# Mutating a nanobody against a hemerythrin-like protein

The target is a hemerythrin-like domain-containing protein from Pseudomonadota.

Target sequence: MLSYDELHAQNDHITELTNTLRLLLTDRLLCDSHITAELFCRYVDAVKEHLEITDKKLYTQMLTSADQQVTTVANRFMGGSKEIKRIFNDFVKKWCNMKKQQLMVADYEEFARITDGMFDMVLDRIQDEVEHLYPMLRKVRGDDKYAA

Starting nanobody, numbered sequentially along its chain: QVQLVESGGGLVQAGGSLRLSCAVSGRTSDDSVIGWFRQAPGKEREFVATISVRNDFALYADSVKGRFTISRDTAKNMVFLQMNSLKIEDTALYYCAVLPRRFGISFLDSEQYAYWGQGTQVTVSS

Predicted starting complex, target first:
Amino acid sequence: MLSYDELHAQNDHITELTNTLRLLLTDRLLCDSHITAELFCRYVDAVKEHLEITDKKLYTQMLTSADQQVTTVANRFMGGSKEIKRIFNDFVKKWCNMKKQQLMVADYEEFARITDGMFDMVLDRIQDEVEHLYPMLRKVRGDDKYAA
Amino acid sequence: QVQLVESGGGLVQAGGSLRLSCAVSGRTSDDSVIGWFRQAPGKEREFVATISVRNDFALYADSVKGRFTISRDTAKNMVFLQMNSLKIEDTALYYCAVLPRRFGISFLDSEQYAYWGQGTQVTVSS
Repeated sequence: MLSYDELHAQNDHITELTNTLRLLLTDRLLCDSHITAELFCRYVDAVKEHLEITDKKLYTQMLTSADQQVTTVANRFMGGSKEIKRIFNDFVKKWCNMKKQQLMVADYEEFARITDGMFDMVLDRIQDEVEHLYPMLRKVRGDDKYAA
Repeated sequence: QVQLVESGGGLVQAGGSLRLSCAVSGRTSDDSVIGWFRQAPGKEREFVATISVRNDFALYADSVKGRFTISRDTAKNMVFLQMNSLKIEDTALYYCAVLPRRFGISFLDSEQYAYWGQGTQVTVSS
């Protein structure tokens, strides 16, 4: 069973990568650096892994709940997970070589704009998980009496 | 409350171009998403394109990528859909819609959108 501490650790890791990458991507020379490309690949992997783990371990428990509020929230977050994965797969196809850990940035201004939007989308998702998903999970697990 | 009025629909030959407009009145927030959806007769309403108010981040359905462009004019509170290389299968009633707060969920799902326009008809002839 996936703990809230593990979920928060994943979220903190993704947030740290995001904040660091935003700084690196503000400079075209840093954007082209090998270190930035490696860090971006780690970001992609961390986001995909978080979504895969939550898809496999959280929603099944919630979807069997008799509480319609719980199942509604679970279905909404599953839908969002599917769309984020699709967006990341399309992005990787266009801009990345994950095997070589390289970014293929032919148009820097387009890349910067798209990645900025993706960063916001993921940070918004993380905030929504904390504010809306985890309370429903606590309810299903019986943890909400003393939750913090 | 948000009100939406679409315009720019009409009859166009395959391969042609058309530009749809959506006049948005009322309040939107930085968290809002504005989308274009379409519905052909006998089919379910489908996602076409969205644009985030905060940073103009745009997403497109696979069927329209490379042909359609969504954009905004913030001064006029307008959203546009530029449609190029039109195909017969693009024939549909096109709706503009607003999702007031992106709740970390699928914003490609029309059921999440709170405000809708009346639609504008696009008909593509051979």

Every structure and binding effect described here is a computational prediction, not a measurement.

## R54K/I105V

Problem: Should R54K/I105V be avoided?

Solution: Not necessarily; it is predicted to be neutral. In the binder's CDR2, R54 forms a salt bridge with target D124, whereas K54 only grazes D120 and D124. In CDR3, position 105 trades target R76 for the nonpolar I84 and M121, and binder S106 leaves target G79. Gains and losses may cancel, and the starting design stays.

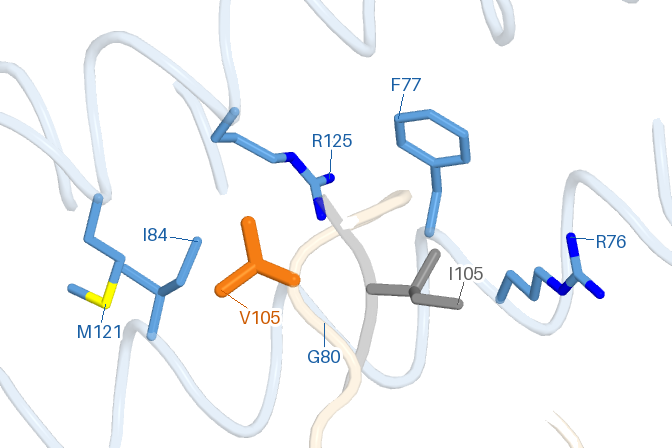
I105V near target R76, I84 and M121, with the old side chain gray, the new one orange and target residues blue. Dashes in these pictures mark polar contacts in a single prediction; the description keeps to bonds found in a majority of the models.

## F57Y/I105R

Problem: What verdict would you give F57Y/I105R?

Solution: Very unfavourable; predicted binding falls sharply. Binder F57 rests against target I114, G117 and M118, and binder I105 against target R76. The mutant cannot be placed reliably, so we can only suspect a hydroxyl on a greasy patch, repulsion between arginines, or both.

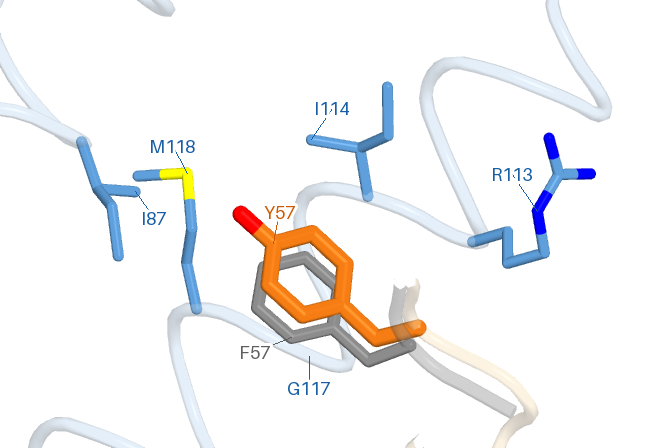
F57Y with target I114, G117 and M118.

## S106N/F107V

Problem: Is S106N/F107V a poorer binder than the best design so far?

Solution: Yes, it is predicted to be poorer. Beforehand, binder S106 meets target G79 and binder F107 meets target M121. Asparagine may crowd the helix, or valine may fall short of the methionine, but the mutant's pose is too uncertain to tell.

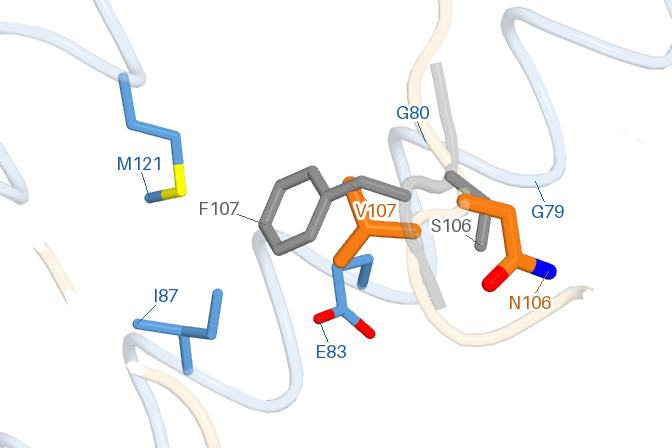
S106N/F107V with target G79, E83, I87 and M121.

## L108A/Q112A

Problem: Pick the word for L108A/Q112A binding: stronger or weaker?

Solution: Neither; computed binding is about equal, so the starting design stays. Position 108 exchanges packing against target E83 for a backbone hydrogen bond to it, while binder F107 gains contact with E83 and binder S106 loses target G79. Position 112 only brushes target R76 either way. Neither original side chain seems essential here.

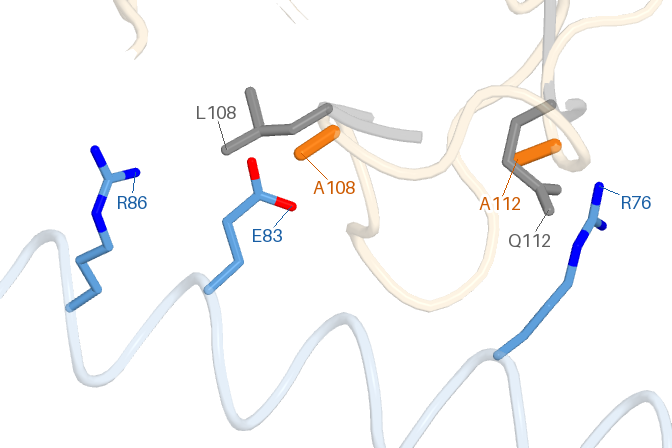
L108A/Q112A with target R76, E83 and R86.

## L59I/L108F

Problem: True or false: L59I/L108F binds less tightly than the best design so far.

Solution: False; it is predicted to bind more tightly, and both mutations carry forward. Position 59 keeps its contact with target I87. Where L108 lies against target E83 alone, F108 spreads across E83, R86 and I87 and adds a backbone hydrogen bond to E83. The broad ring plausibly covers more helix, though its effect is not separated from L59I. Elsewhere, binder R54 gains a salt bridge with target D120, binder K65 escapes the like charge of target R86, and binder S106 leaves target G79.

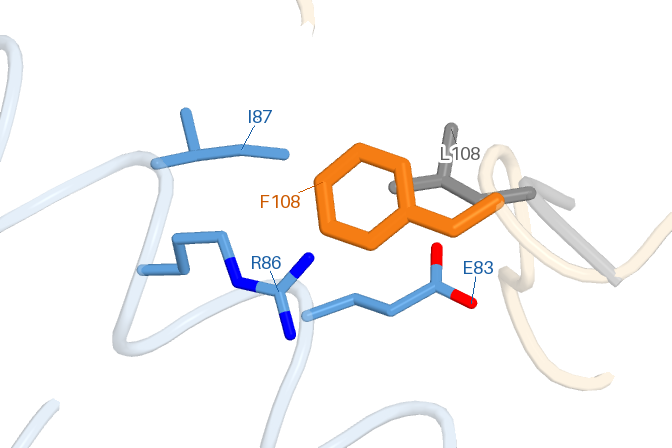
L108F with target E83, R86 and I87.

## D109R

Problem: Should D109R be avoided?

Solution: Yes, predicted binding drops steeply. Binder D109 skims target E83, and R109 skims target R76. Reversing the charge near an arginine could be costly, but such faint contacts do not explain so large a loss.

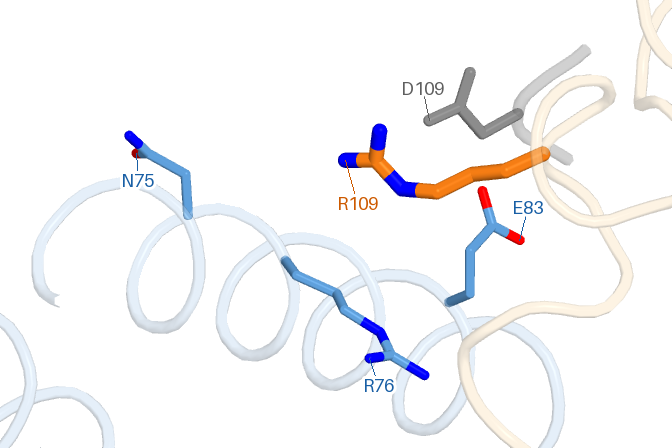
D109R with target N75, R76 and E83.

## R54I

Problem: What verdict would you give R54I?

Solution: Unfavourable; modelled binding goes down. Binder R54 pairs with target D120, while I54 finds no lasting partner. A short hydrocarbon presumably has little to offer this acidic patch.

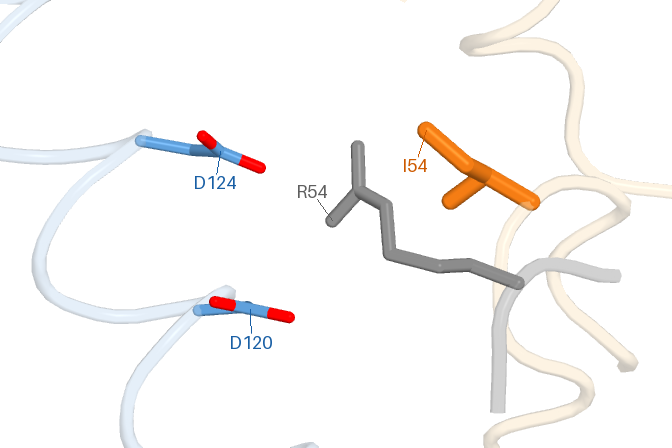
R54I with target D120 and D124.

## F57V/S106V

Problem: Is F57V/S106V a poorer binder than the best design so far?

Solution: Yes, far poorer in the prediction, with no dependable pose. Valine may be too small to replace the binder's F57 ring on target I114, G117 and M118. Binder S106 hardly reaches target E83, but a branched residue there could also disturb the loop.

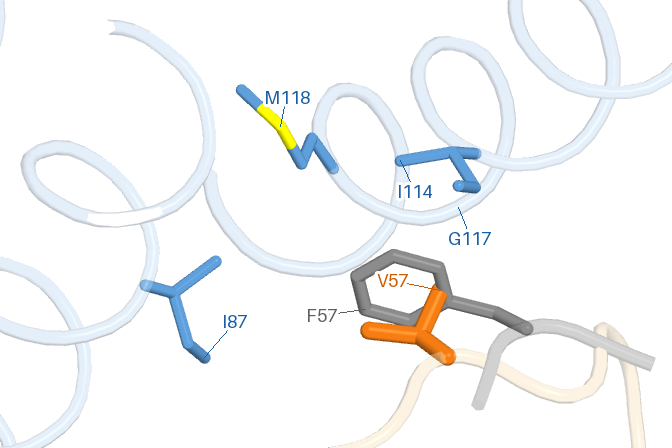
F57V with target I114, G117 and M118.

## R54Y/S106E

Problem: Which word fits R54Y/S106E binding: stronger or weaker?

Solution: Weaker, by a wide predicted margin. Tyrosine removes the charge that pairs with target D120, and glutamate puts an acid where serine grazes target E83. Both could hurt on an acidic surface, although the mutant's contacts remain unresolved.

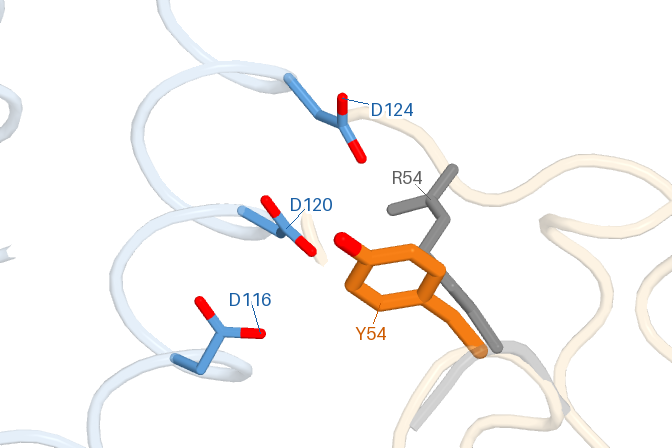
R54Y laid onto the earlier design's pose, with target D116, D120 and D124.

## F107I/F108L

Problem: True or false: F107I/F108L binds less tightly than the best design so far.

Solution: True; it is expected to bind much less tightly. Binder F107 covers target I87 and M121, binder F108 covers target E83, R86 and I87, and both make backbone hydrogen bonds to E83. Smaller aliphatic side chains may leave this surface unfilled, but there is no trustworthy mutant pose to check.

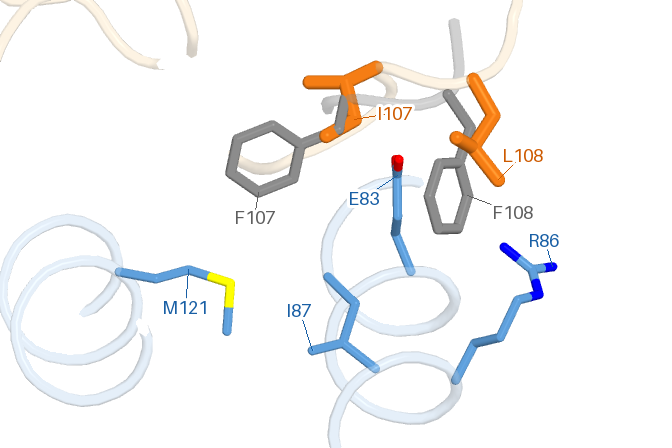
F107I/F108L with target E83, R86, I87 and M121.

## R54H/I105V

Problem: Should R54H/I105V be avoided?

Solution: Yes, computed binding drops. Histidine, usually uncharged, makes a hydrogen bond to target D120 in place of the salt bridge. Position 105 gives up target M121 for glancing contacts with G80, E83 and D128. Target R86 gains a backbone hydrogen bond with binder Y60, but also sits near the like charge of binder K65. Either mutation could be responsible.

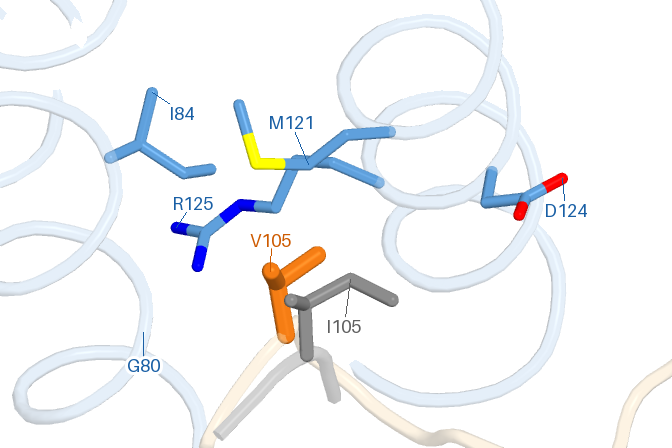
I105V with target G80, I84 and M121.

## I105L

Problem: What is your verdict on I105L?

Solution: Unfavourable; predicted binding declines. Isoleucine sits against target M121, whereas leucine lies against the charged R76 and D128. Binder F103 loses target H132, and binder Y60 and K65 again approach target R86. The two side chains are equal in size, so shape probably matters.

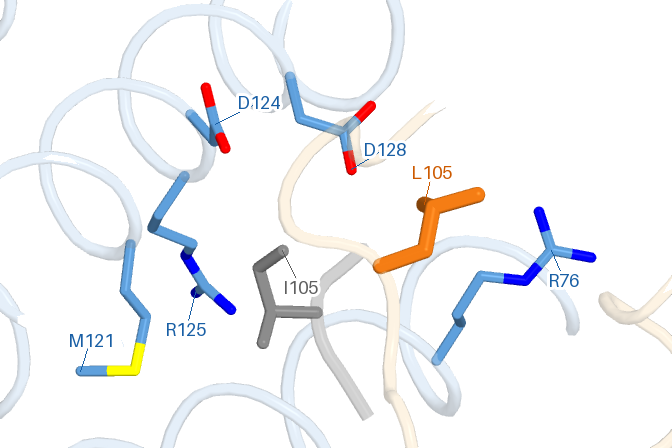
I105L with target R76, M121 and D128.

## R54K/R102N

Problem: Is R54K/R102N a poorer binder than the best design so far?

Solution: No, it is predicted to be better, and both mutations are kept. Where R54 forms a salt bridge with target D120, K54 lies against D120 and pairs with D124. Position 102 only brushes target D128, before and after. Lysine may fit the two acids well, but R102N could contribute in ways the contacts do not show.

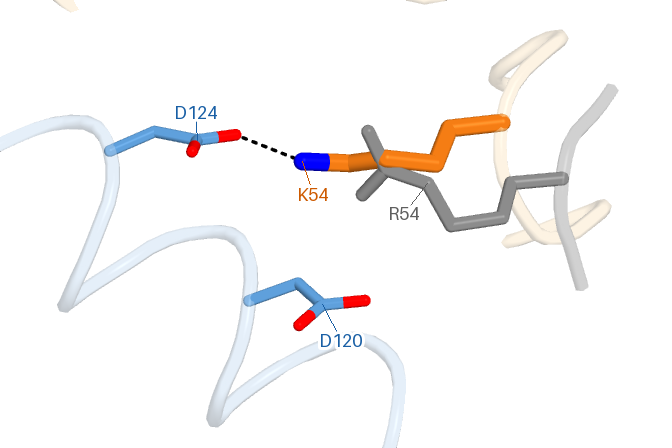
R54K with target D120 and D124.

## I105V

Problem: Pick the word for binding with I105V alone: stronger or weaker?

Solution: Stronger, as modelled, and the mutation carries forward. Valine keeps isoleucine's contacts with target I84 and M121 while dropping R125, and binder F103 gains packing against target D128. A slightly smaller branched residue may let the loop settle. The earlier mutants containing I105V also change position 54 and start from other backgrounds, so its value seems to depend on context.

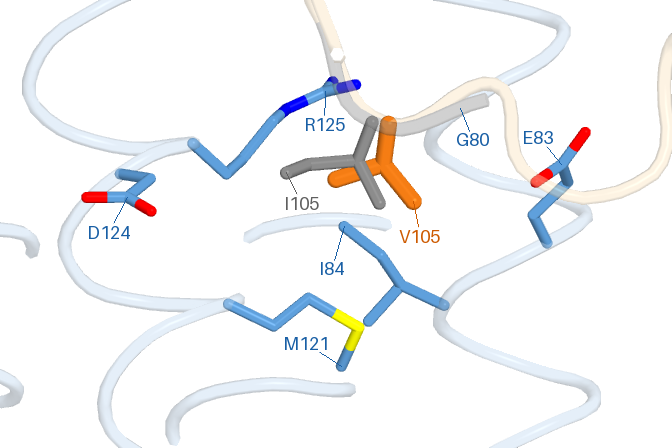
I105V with target I84, M121 and R125.

## F103H

Problem: True or false: F103H binds less tightly than the best design so far.

Solution: True; predicted binding is far weaker. Binder F103 nestles among target R76, F77, D128 and H132, with a backbone hydrogen bond to R76. The smaller, more polar histidine merely grazes D128 and H132. Binder R101 loses its salt bridge to target D128, binder G104 loses its backbone bond to target R125, and binder K54 switches from target D124 to D120. Despite a new backbone bond between binder Y60 and target R86, the loop appears to have lost an anchor.

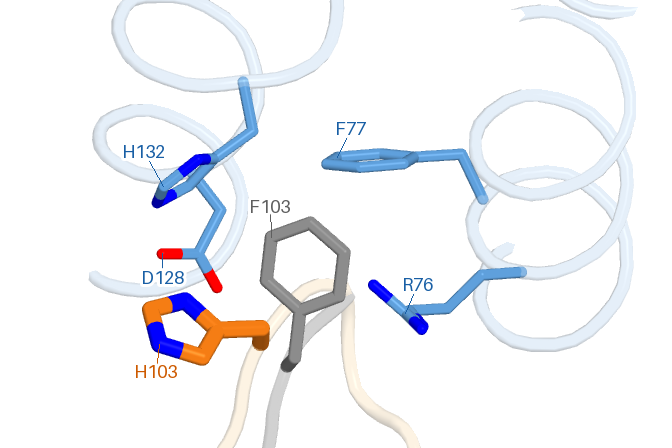
F103H with target R76, F77, D128 and H132.

## K54Y/F108Y

Problem: Should K54Y/F108Y be avoided?

Solution: Yes, computed binding falls heavily, and no reliable pose emerges. Y54 cannot reproduce lysine's salt bridge with target D124, and Y108 adds a hydroxyl to a ring fitted against target E83, R86 and I87. Either might cause the loss.

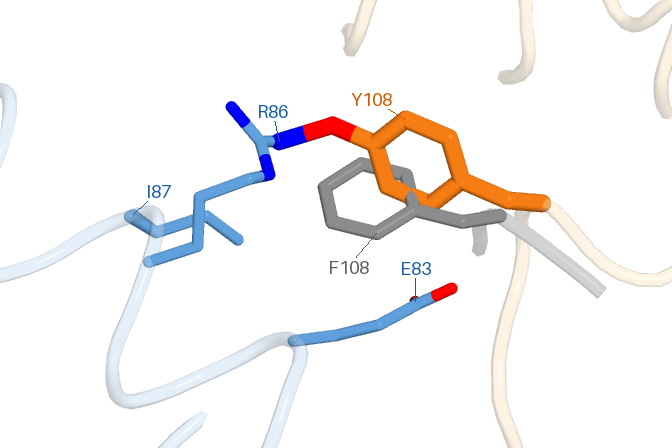
F108Y with target E83, R86 and I87.

## F107Y/F108I

Problem: What verdict would you give F107Y/F108I?

Solution: Very unfavourable; modelled binding goes far down. Y107 keeps the backbone bond to target E83 but loses I87 and M121, while I108 retains only packing against E83. The salt bridge from binder R101 to target D128 also disappears. Lost nonpolar contact is a likely cause, though we cannot divide the blame between the mutations.

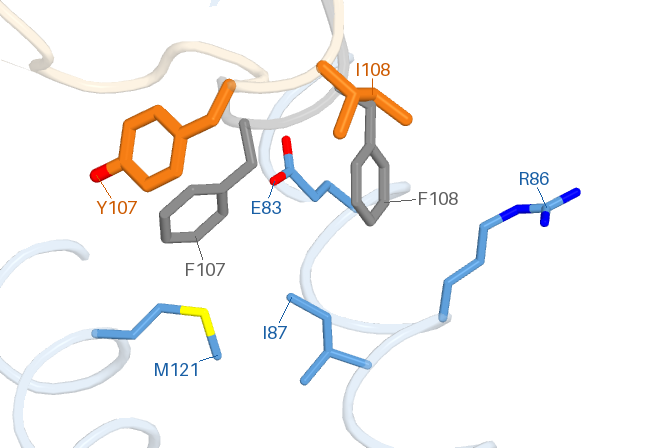
F107Y/F108I with target E83, R86, I87 and M121.

## V105A

Problem: Is V105A a poorer binder than the best design so far?

Solution: Yes, it is predicted to be poorer. Valine touches target I84 and M121, while alanine reaches only I84. A new backbone hydrogen bond between binder R101 and target R76 apparently does not compensate.

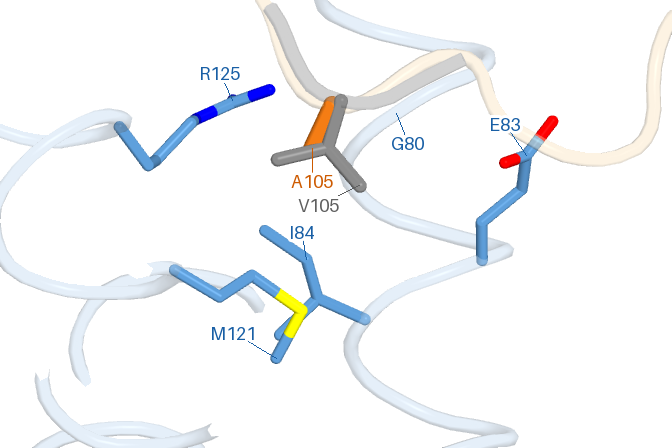
V105A with target I84 and M121.

## The final design and what the target wants

The best design overall carries R54K/L59I/R102N/I105V/L108F. It is predicted to bind far better than the start, with a confidently modelled interface.

Final sequence: QVQLVESGGGLVQAGGSLRLSCAVSGRTSDDSVIGWFRQAPGKEREFVATISVKNDFAIYADSVKGRFTISRDTAKNMVFLQMNSLKIEDTALYYCAVLPRNFGVSFFDSEQYAYWGQGTQVTVSS

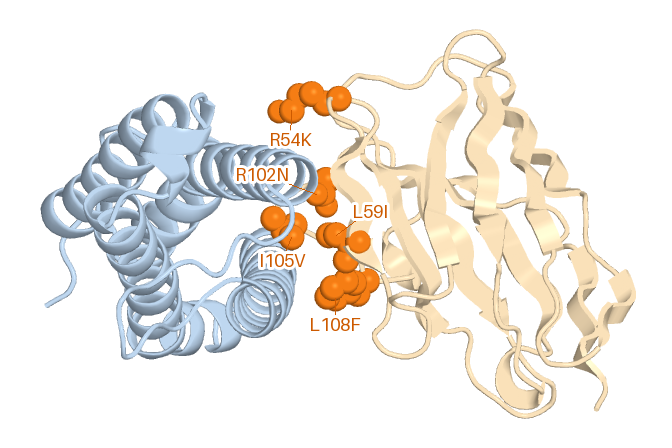
The final complex, with the target pale blue, the binder pale orange and side chains that differ from the start as orange spheres.

The predictions favour a nonpolar CDR3 against the target's helices. They want phenylalanine at binder position 103, by target F77 and H132, and at 107 and 108, across target E83, R86, I87 and M121. Binder F57 in CDR2, by target G117 and M118, also looks worth keeping. Only F103 is tested alone, so the case for the other rings rests on paired mutations.

At binder position 105, valine suits target I84 and M121 in the final background, where alanine seems too short; leucine fares worse than isoleucine in an earlier one. The predictions also favour positive charges facing the target's acids, with binder K54 beside target D120 and D124, and binder R101 paired with target D128.

They argue against removing the charge at binder position 54, reversing it at 109, and making the interface phenylalanines smaller or more polar.